The target is a TonB family protein from Bradyrhizobium, and the sequence below may be only one domain of it. Proteins of this family typically help pass energy from the inner membrane to transporters in the outer membrane.

Target sequence: MSSFQGQMRRAVESALIYPASARATGQHGRARVTFDYLDGRVSGISLSQSSGSSVLDQAALATIRSAHYPPPPPEMSHRTLHLSIFVEFKGGT

The starting binder is a nanobody, a single antibody domain that usually grips its target with three loops, CDR1 to CDR3.

Starting design: QVQLVESGGGPVEAGGSLRLSCAASGRTLGDSIVAWFRQAPGKEREFLSVLFWENGITSIADSVKGRFTMSRDPAKITVYLQMNGLKPEDTAVYYCAAGRGDSDLFEFRNEDFYDWGQGTQVTVSS

Co-folded model of the target and the binder:
């Protein structure tokens, strides 16, 4: 796994907030979010696979919008990257 | 394995339009991703567009954004590539490909796709 990919995953994980209402009712799952990344900024954010919970799905979209992304490595600078990342909400871990 | 058959290619004049089809069979697509690629003579395969089969969400390469649109017909288990404003540089063999959507994807590369169609030729004359 490349260093940039690991940095992207850590940025998403660091922004994740498990909704209190979903945690209290035992809701868990993962949502797939597809988006564009260009030089540290994201756009075109879409839910490409539901977690099965609308509360978790909205939290996944919010996570991708709010994450603090690393700068691109030099070979990817000024080039739009097309990403698909699972945002996972693990129950009872 | 998914069987993929492309159609709808052919000659077209610059500025014209074509709609490519890719019919899938063999199994349901489920959470699969389906993509269009193209390969011009002497070049590597180029990613154009991907569709997440489960809900029809698409992503499209910057090089064709605004001109090409990907869509699906779930009843026919078919994806489409609508190509508008065609240019001679769009001349290539166009491929449909299917892959798994169950992991994180950083770019949509050739190796992310396991089932490939035979390709359909698009030739854009000036």
């Amino acid at each position: 796994m490349s260093s940039f990919q690991g940095q992207m995953r850590r940025a998403v994980e660091s922004a994740l907030i498990y909704p209190a209402s979903a945690r209290a009712t035992g809701q868990h799952g993962r949502a797939r979010v597809t988006f564009d990344y260009l030089d540290g900024r994201v756009s075109g954010i879409s839910l490409s696979q539901s977690s099965g919970s609308s509360v978790l799905d909205q939290a996944a979209l919010a996570t991708i919008r709010s994450a603090h992304y690393p700068p691109p490595p030099p070979e990817m600078s000024h080039r739009t990257l097309h990403l698909s990342i699972f945002v996972e909400f693990k129950g009872g871990t | 394995q998914v069987q993929l058959v492309e159609s709808g290619g052919g000659p077209v004049e610059a500025g014209g339009s074509l709609r490519l089809s890719c019919a899938a069979s063999g199994r349901t697509l489920g959470d699969s991703i389906v993509a269009w690629f193209r390969q011009a003579p002497g070049k590597e395969r180029e990613f154009l567009s991907v569709l997440f089969w489960e809900n029809g969400i698409t992503s499209i390469a910057d090089s064709v954004k605004g001109r090409f649109t990907m869509s699906r017909d779930p009843a026919k288990i078919t994806v489409y590539l609508q190509m508008n404003g065609l240019k001679p540089e769009d001349t290539a063999v166009y491929y449909c490909a299917a892959g798994r959507g169950d992991s994180d994807l950083f770019e949509f590369r050739n190796e992310d796709f396991y089932d490939w169609g035979q390709g359909t030729q698009v030739t854009v004359s000036s």

Every structure and every outcome described here was computed by a structure prediction model; no binding was measured in an assay. Residues are numbered sequentially along each chain, not by an antibody scheme.

In the starting model, the nanobody sat across strands of the target, with one edge of the interface reaching a helix. CDR3 did much of the work. The binder's Phe106 packed against the target's Gln5, Met8 and Arg9 on the helix and Leu83 and Ile85 on a strand. Beside it, Asp104 formed a salt bridge with target Arg9, and Glu107 formed another with target Arg79. The backbones of Leu105 and Glu107 paired with those of target Ser84 and His82. From CDR2, Phe52 lay over target Arg32, Thr34, Ser48 and Ser84, while the side chain of Asn55 hydrogen-bonded to the backbone of target Leu47.

## Design 1: Ser103Pro

Ser103Pro, in CDR3, was computed to be strongly unfavorable, so the starting design remained the best design so far. Ser103 had made only slight contact with the target's Ser84 and Phe86, and with proline the model could no longer place the binder reliably. Little contact was at stake, so the trouble may lie in the loop itself: proline is rigid and restricts the shapes a backbone can take.

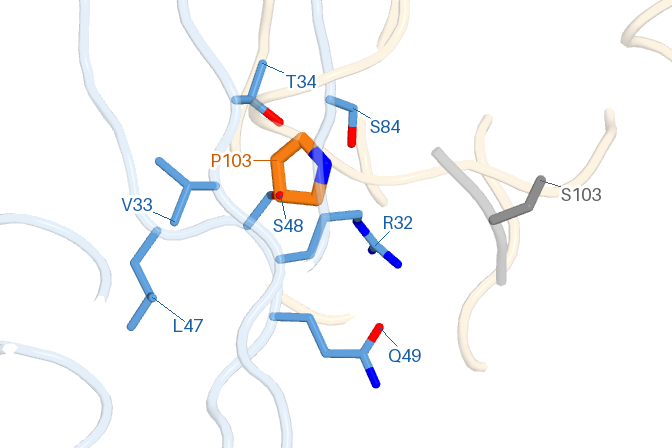
Ser103Pro laid onto the earlier design's pose, with the old side chain in gray, the new one in orange and target residues including Arg32, Ser48 and Ser84 in blue. Here and below, any dashes link polar atoms that lie close in one sampled model; the description keeps to bonds found in a majority of the models.

## Design 2: Asp102Leu

With Asp102Leu, also in CDR3, predicted affinity fell sharply, and the starting design was kept. Asp102 had used its backbone to hydrogen-bond to target Arg30, and no dependable pose was predicted for the leucine version. Leucine still has a backbone that could make such a bond, so the likelier loss is the negative charge, which suits a surface carrying Arg30 and Arg32.

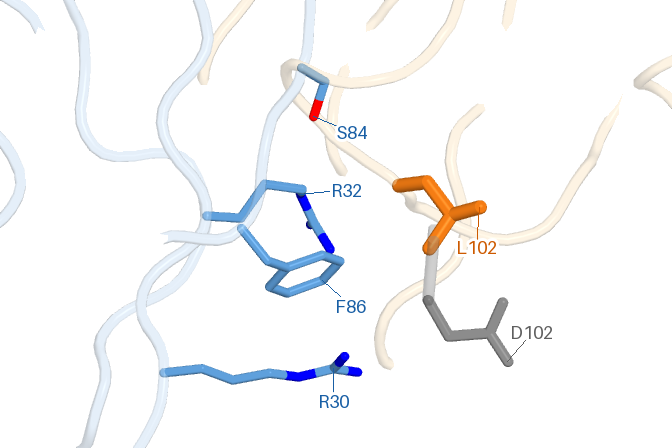
Asp102Leu laid onto the earlier design's pose, near target Arg30, Arg32, Ser84 and Phe86.

## Design 3: Gly99Ile/Phe108Tyr

This design paired two CDR3 mutations, Gly99Ile and Phe108Tyr. Together they were computed to be favorable, and the design became the best so far. Residue 99 made no steady contact with the target either as glycine or as isoleucine. Residue 108 packed on target His82 and Ser84 both before and after. The contacts therefore do not explain the gain, and the two mutations were not separated. What can be said is that tyrosine kept the aromatic ring of phenylalanine while adding a polar hydroxyl. Both changes were carried forward.

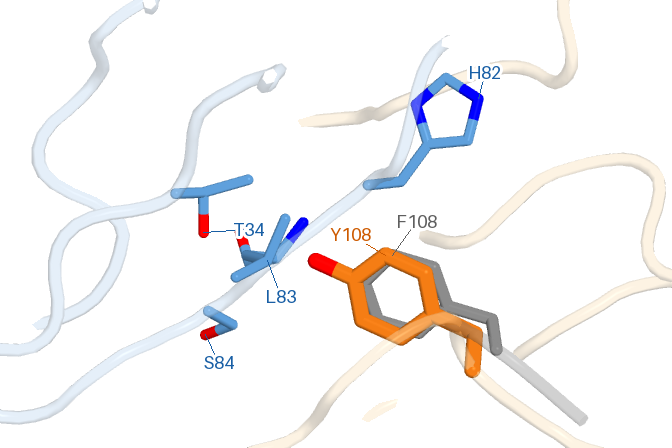
Phe108Tyr, with target Thr34, His82, Leu83 and Ser84.

## Design 4: Phe106Asp

Phe106Asp was computed to be strongly unfavorable, leaving the best design so far unchanged. Phe106 had filled the space between the target's helix and strand, touching Gln5, Met8, Arg9, Leu83 and Ile85. With aspartate there, the predicted pose was no longer trustworthy. A small, charged side chain is probably a poor substitute for a large aromatic one beside the greasy Met8, Leu83 and Ile85, even with Arg9 nearby.

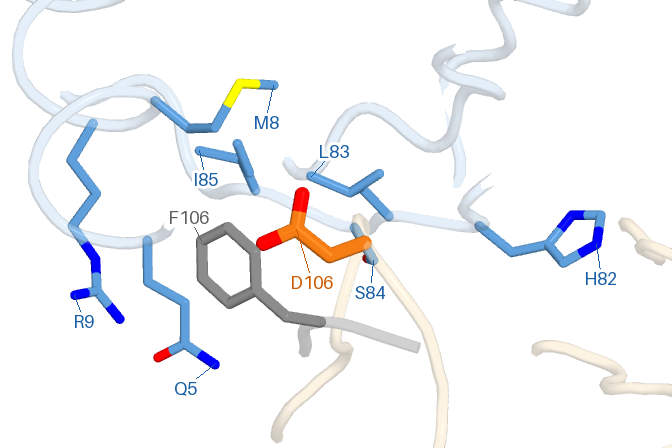
Phe106Asp laid onto the earlier design's pose, near target residues including Met8, Arg9, Leu83 and Ile85.

## Design 5: Glu107Thr/Tyr108Leu

Glu107Thr and Tyr108Leu changed neighboring CDR3 residues, and predicted affinity dropped by a large margin; neither was kept. Glu107 had formed the salt bridge with target Arg79, packed on Leu81 and paired its backbone with that of His82, while Tyr108 lay against His82 and Ser84. The model settled on no reliable arrangement for the double mutant. Threonine cannot supply the negative charge and leucine cannot supply the aromatic ring, so either loss may have contributed.

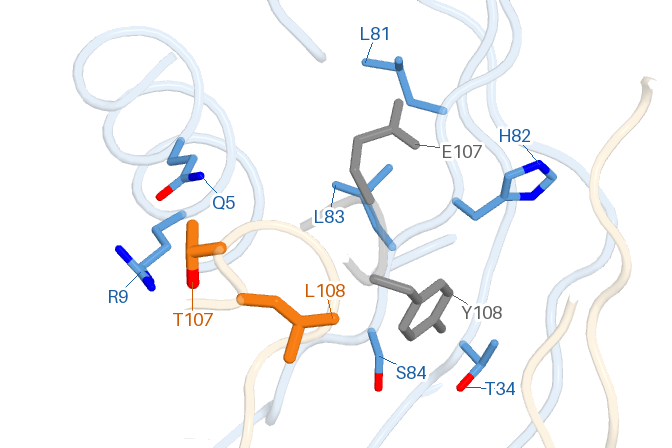
Glu107Thr/Tyr108Leu laid onto the earlier design's pose, near target residues including Leu81, His82 and Ser84.

## Design 6: Phe52Leu

Phe52Leu, in CDR2, brought a large fall in predicted affinity, and phenylalanine stayed in the best design so far. Phe52 had covered target Arg32, Thr34, Ser48 and Ser84. Leucine is also hydrophobic, yet the model lost confidence in where the binder sat. This suggests that the breadth of the aromatic ring matters here, and not just its greasiness.

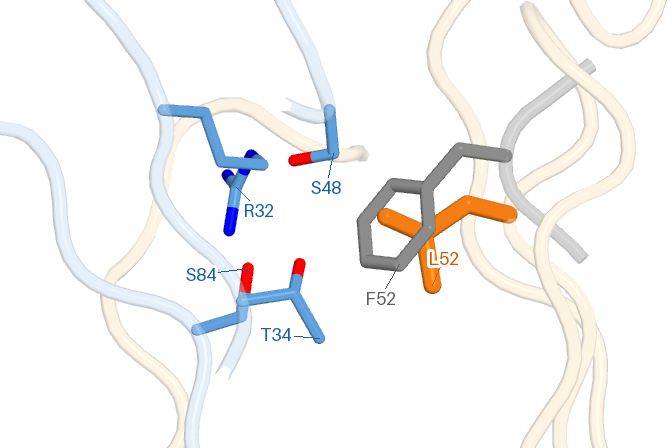
Phe52Leu, with target Arg32, Thr34, Ser48 and Ser84.

## Design 7: Asp104Trp

Asp104Trp, in CDR3, was computed to be strongly unfavorable and was not carried forward. The side chain of Asp104 had done two jobs, forming a salt bridge with target Arg9 and hydrogen-bonding to the backbone of Phe86, and it also packed on Ile85. The tryptophan version had no well-defined pose. Tryptophan is bulky and uncharged, so it cannot replace the salt bridge to Arg9, which is probably a good part of the cost.

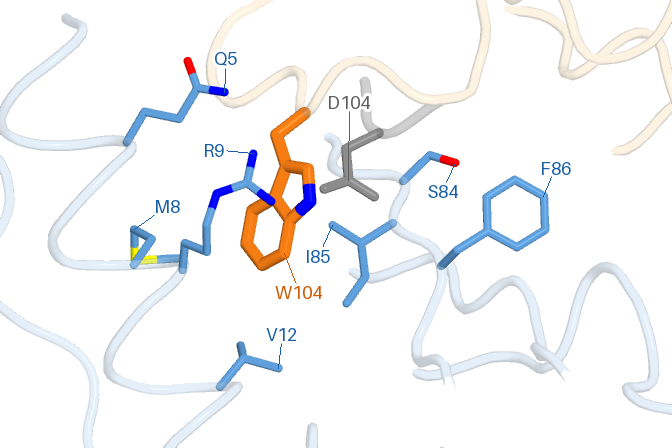
Asp104Trp, with target residues including Arg9, Ile85 and Phe86.

## Design 8: Phe106Met/Tyr108Phe

Here Phe106Met was joined by Tyr108Phe, which restored the starting residue at position 108. Predicted affinity fell steeply, so the best design so far stood. Met106 packed on target Phe4, Gln5 and Leu83 but gave up Met8, Arg9 and Ile85. Phe108 still lay on His82 and Ser84. Methionine is hydrophobic but lacks an aromatic ring, which may be why it covered this patch differently; the share owed to position 108 is unknown.

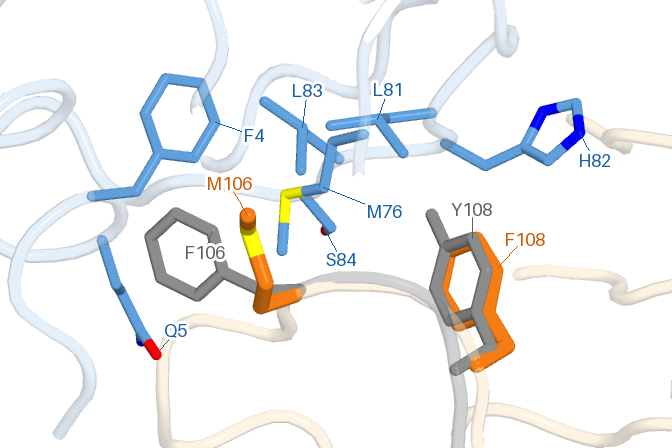
Phe106Met/Tyr108Phe, with target residues including Phe4, Gln5, His82 and Leu83.

## Design 9: Asp102Ile/Glu107Ala

Asp102Ile and Glu107Ala, both in CDR3, were together computed to be strongly unfavorable, and both were dropped. In the best design so far, Asp102 only grazed target Arg30, Arg32 and Phe86, whereas Glu107 held Arg79, Leu81 and His82. No credible pose emerged for the pair. Both mutations removed a negative charge close to target arginines, a plausible reason for the loss, though the design cannot say which mattered more.

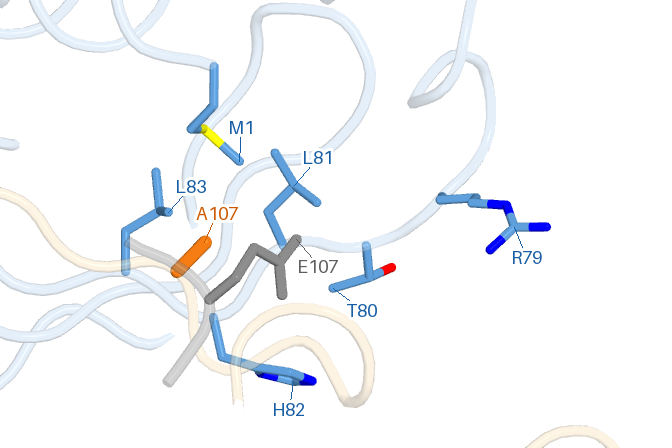
Glu107Ala, with target residues including Arg79, Leu81 and His82.

## Design 10: Phe106Ile/Tyr108Phe

Phe106Ile, again combined with Tyr108Phe, was computed to be unfavorable: a plain loss, though not a large one. The best design so far did not change. Ile106 no longer packed on the helix or on Leu83 and Ile85, and instead paired its backbone with that of target Ser84. Phe108 packed on His82, Leu83 and Ser84 and gained a backbone pairing with His82.

Elsewhere, Phe52 lost its packing on Thr34 and Ser84, and Asn55 lost its bond to the backbone of Leu47. Framework residues partly compensated, with Glu44 forming a salt bridge to target Arg79 and Phe47 packing on His82, but binder Asp62 came close to target Asp36, which has the same charge. The smaller, non-aromatic isoleucine probably could not hold the original placement.

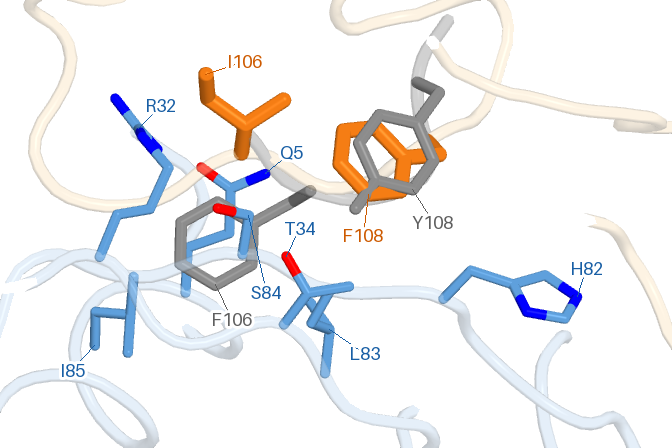
Phe106Ile/Tyr108Phe, with target residues including Gln5, His82, Leu83 and Ser84.

## Design 11: Asn55Pro/Glu107Met

Asn55Pro in CDR2 and Glu107Met in CDR3 together produced a sharp fall in predicted affinity, so neither was retained. The side chain of Asn55 had been hydrogen-bonding to the backbone of target Leu47 and Ser48, and Glu107 had been bridging to Arg79. The double mutant could not be placed with confidence. Proline's side chain cannot form hydrogen bonds and methionine carries no charge, so a polar contact was probably lost at each site; their separate costs are unknown.

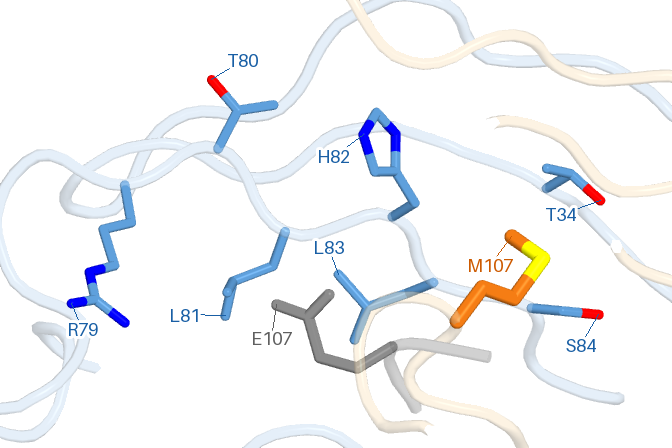
Glu107Met, with target residues including Arg79, Leu81 and His82.

## Design 12: Phe52Asp/Asp102Val

Phe52Asp and Asp102Val were computed to be strongly unfavorable as a pair, and the best design so far was retained. Phe52 had provided broad packing over Arg32, Thr34, Ser48 and Ser84, with Asp102 lying at the edge of Arg30, Arg32 and Phe86. The model offered no convincing pose. Aspartate is too small to cover what the phenylalanine ring covered, which may explain part of the loss, but Asp102Val could also have contributed.

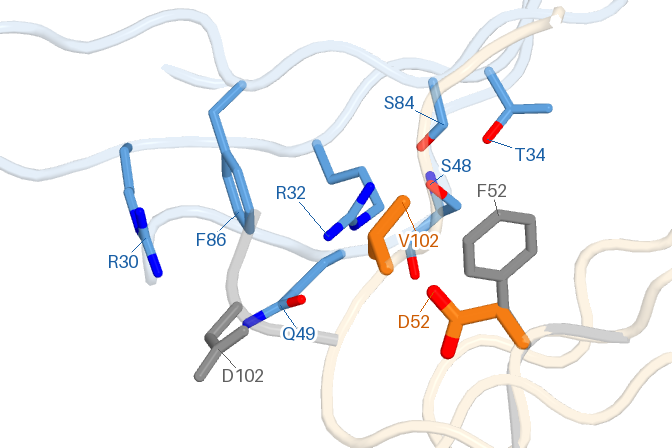
Phe52Asp/Asp102Val laid onto the earlier design's pose, near target residues including Arg30, Arg32, Ser48 and Ser84.

## Design 13: Phe52Tyr

Phe52Tyr was computed to be favorable, and this design became the best so far. Tyr52 still packed on target Arg32, Thr34 and Ser48, and its contact with Ser84 became a hydrogen bond. Small contacts were lost elsewhere, where Ile57 no longer packed on Ser48 and Tyr108 no longer packed on Ser84. The likely reason for the gain is that tyrosine keeps the aromatic ring and adds a hydroxyl suited to a polar, serine-rich patch.

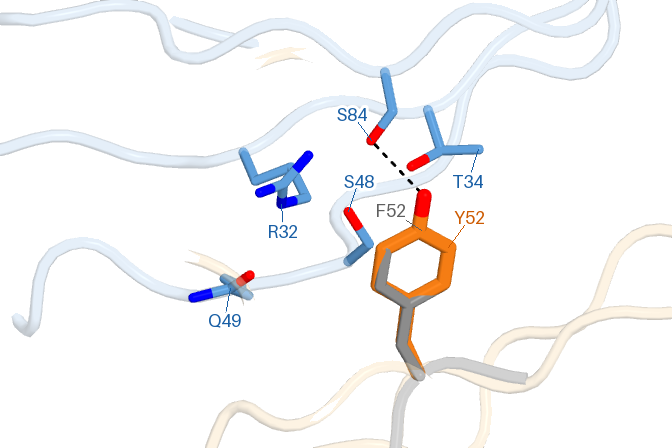
Phe52Tyr, with target Arg32, Thr34, Ser48, Gln49 and Ser84.

## Design 14: Asp104Arg

With Asp104Arg, predicted affinity fell by a wide margin, and aspartate was kept. Asp104 was still bridging to target Arg9 and hydrogen-bonding to the backbone of Phe86. Arginine reverses the charge, so attraction to Arg9 would be expected to become repulsion, and the model found no dependable pose.

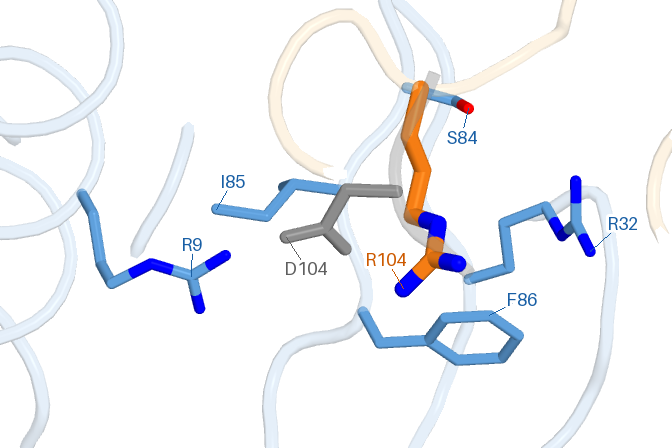
Asp104Arg, with target Arg9, Arg32, Ser84, Ile85 and Phe86.

## Design 15: Leu105Ile/Phe106Asn

Leu105Ile and Phe106Asn, side by side in CDR3, were together computed to be strongly unfavorable and went no further. Leu105 had met the target through backbone pairing with Ser84, while Phe106 had packed on both helix and strand. The binder's predicted position became unreliable. Asparagine is small and polar, a weak match for Met8, Leu83 and Ile85, so it is the easier change to blame, but the effect of Leu105Ile was not isolated.

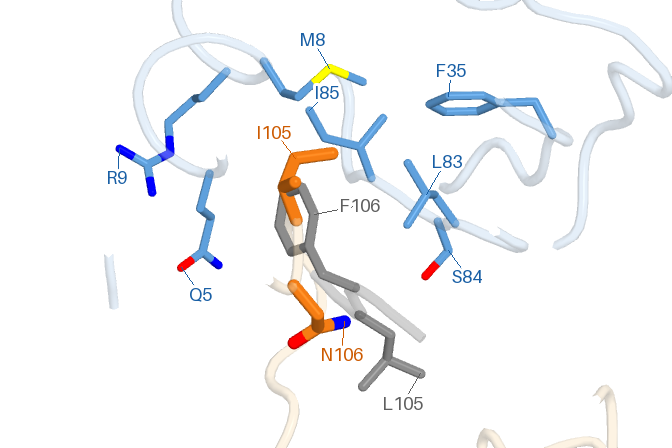
Leu105Ile/Phe106Asn, with target residues including Met8, Leu83, Ser84 and Ile85.

## Design 16: Ile33Thr/Asp104Gly

Ile33Thr in CDR1 and Asp104Gly in CDR3 led to a large drop in predicted affinity, and the best design so far held its place. Ile33 had only brushed against target Arg32, whereas Asp104 had made its usual contacts with Arg9, Ile85 and Phe86. No firm pose was predicted. Glycine has no side chain with which to form the salt bridge, a likely source of the loss, although a contribution from Ile33Thr cannot be excluded.

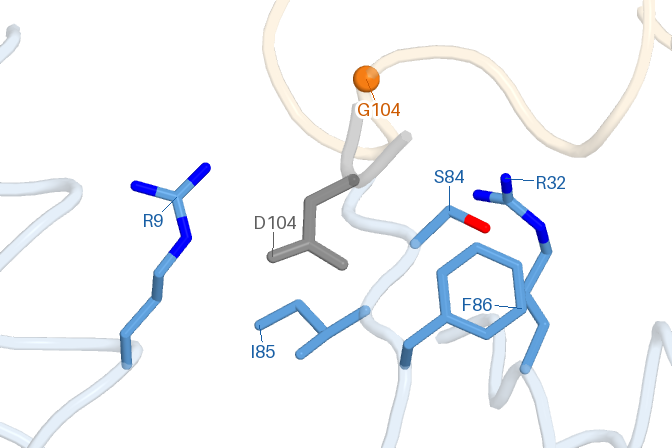
Asp104Gly laid onto the earlier design's pose, near target Arg9, Arg32, Ser84, Ile85 and Phe86.

## Design 17: Asp104Tyr/Phe106Met

Asp104Tyr and Phe106Met were jointly computed to be strongly unfavorable, and neither was adopted. They altered the two CDR3 residues that met target Arg9, one by charge and the other by packing. The resulting pose could not be trusted. Tyrosine lacks the negative charge and methionine the aromatic ring, so both losses may have counted.

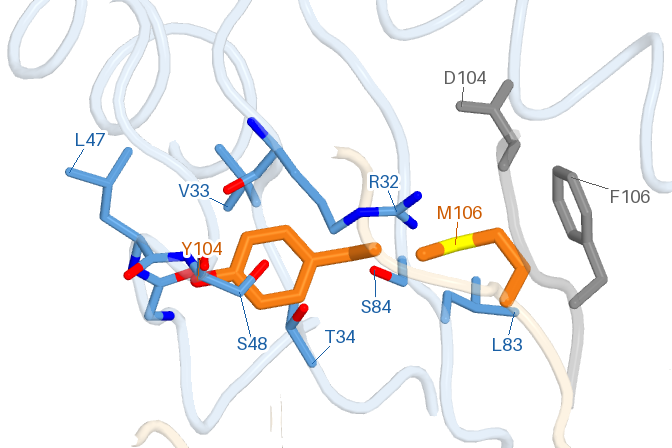
Asp104Tyr/Phe106Met laid onto the earlier design's pose, near target residues including Arg32, Ser48, Leu83 and Ser84.

## Design 18: Ile57Ala

Ile57Ala, in CDR2, was computed to be strongly unfavorable, so isoleucine remained. Ile57 had packed on target Ser46; Ala57 packed on Ser48 instead, and nearby Ser59 lost its hydrogen bond to His82. Alanine is much smaller and covers less surface, which may have loosened this edge, though the contact changes look modest beside so large a fall.

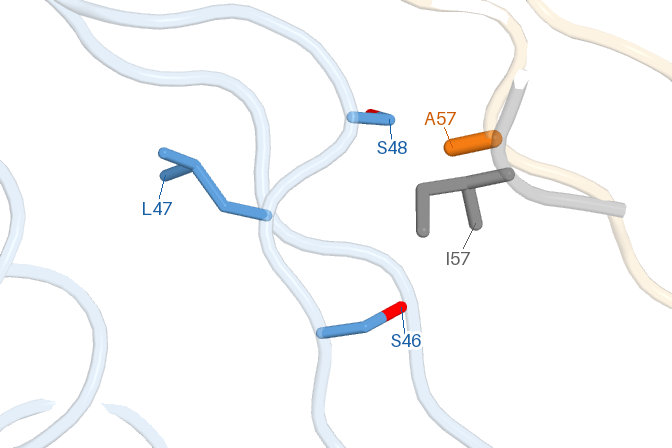
Ile57Ala, with target Ser46, Leu47 and Ser48.

## Design 19: Asn55Val/Ser103Tyr

Asn55Val in CDR2 and Ser103Tyr in CDR3 together sent predicted affinity sharply down, and neither was kept. The side chain of Asn55 had been hydrogen-bonding to the backbone of target Leu47, and Ser103 had been using its own backbone to bond to Arg32. The model gave no secure pose. Valine's side chain cannot form hydrogen bonds, and tyrosine is far larger than serine; either could be responsible.

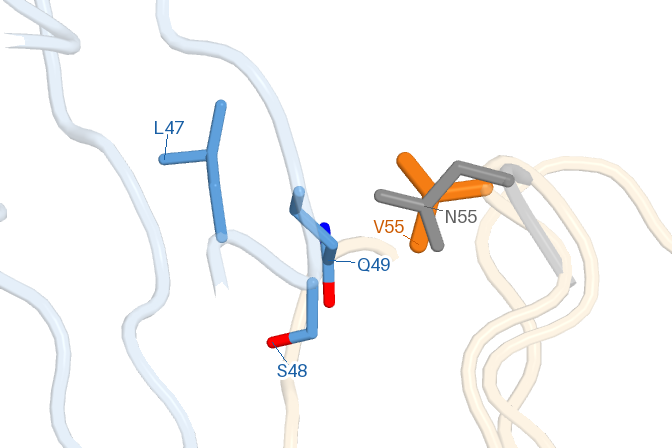
Asn55Val laid onto the earlier design's pose, near target Leu47, Ser48 and Gln49.

## The final design

The best design overall was the one reached with Phe52Tyr, which also carried Gly99Ile and Phe108Tyr. Its predicted affinity was far above that of the starting design, though the model was only moderately confident in the interface.

Final design: QVQLVESGGGPVEAGGSLRLSCAASGRTLGDSIVAWFRQAPGKEREFLSVLYWENGITSIADSVKGRFTMSRDPAKITVYLQMNGLKPEDTAVYYCAAIRGDSDLFEYRNEDFYDWGQGTQVTVSS

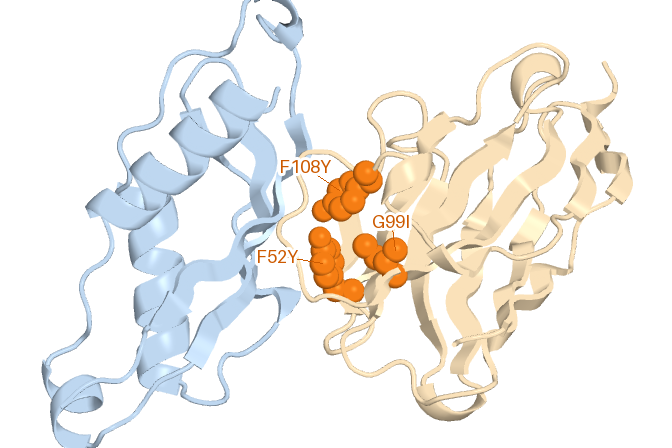
The whole final complex, with the target in pale blue, the binder in pale orange and the side chains that differ from the start as orange spheres.

## What this target wants from a binder

The predictions favor a binder that lays aromatic side chains over the target's strands and places negative charge near its arginines. Position 52 calls for an aromatic residue, with tyrosine preferred to phenylalanine; leucine failed there alone, and aspartate failed alongside another mutation. Position 106 favors phenylalanine, which reaches both helix and strand. Aspartate was poor there by itself, and methionine, isoleucine and asparagine did badly in combinations.

Position 104 favors aspartate, facing target Arg9. Tryptophan and arginine each failed alone, and glycine and tyrosine failed in company. Aspartate is also favored at 102, where leucine alone was costly. Glutamate looks useful at 107, but every replacement there came with a second mutation, so its own weight is uncertain. The same doubt applies to asparagine at 55.

Isoleucine at 57 is worth keeping, since trimming it to alanine was costly. Tyrosine at 108 belongs to the best design, but its benefit was never separated from that of isoleucine at 99. What the predictions advise against is proline at 103, loss or reversal of the negative charge at 104, and small or charged side chains where the aromatic rings at 52 and 106 pack.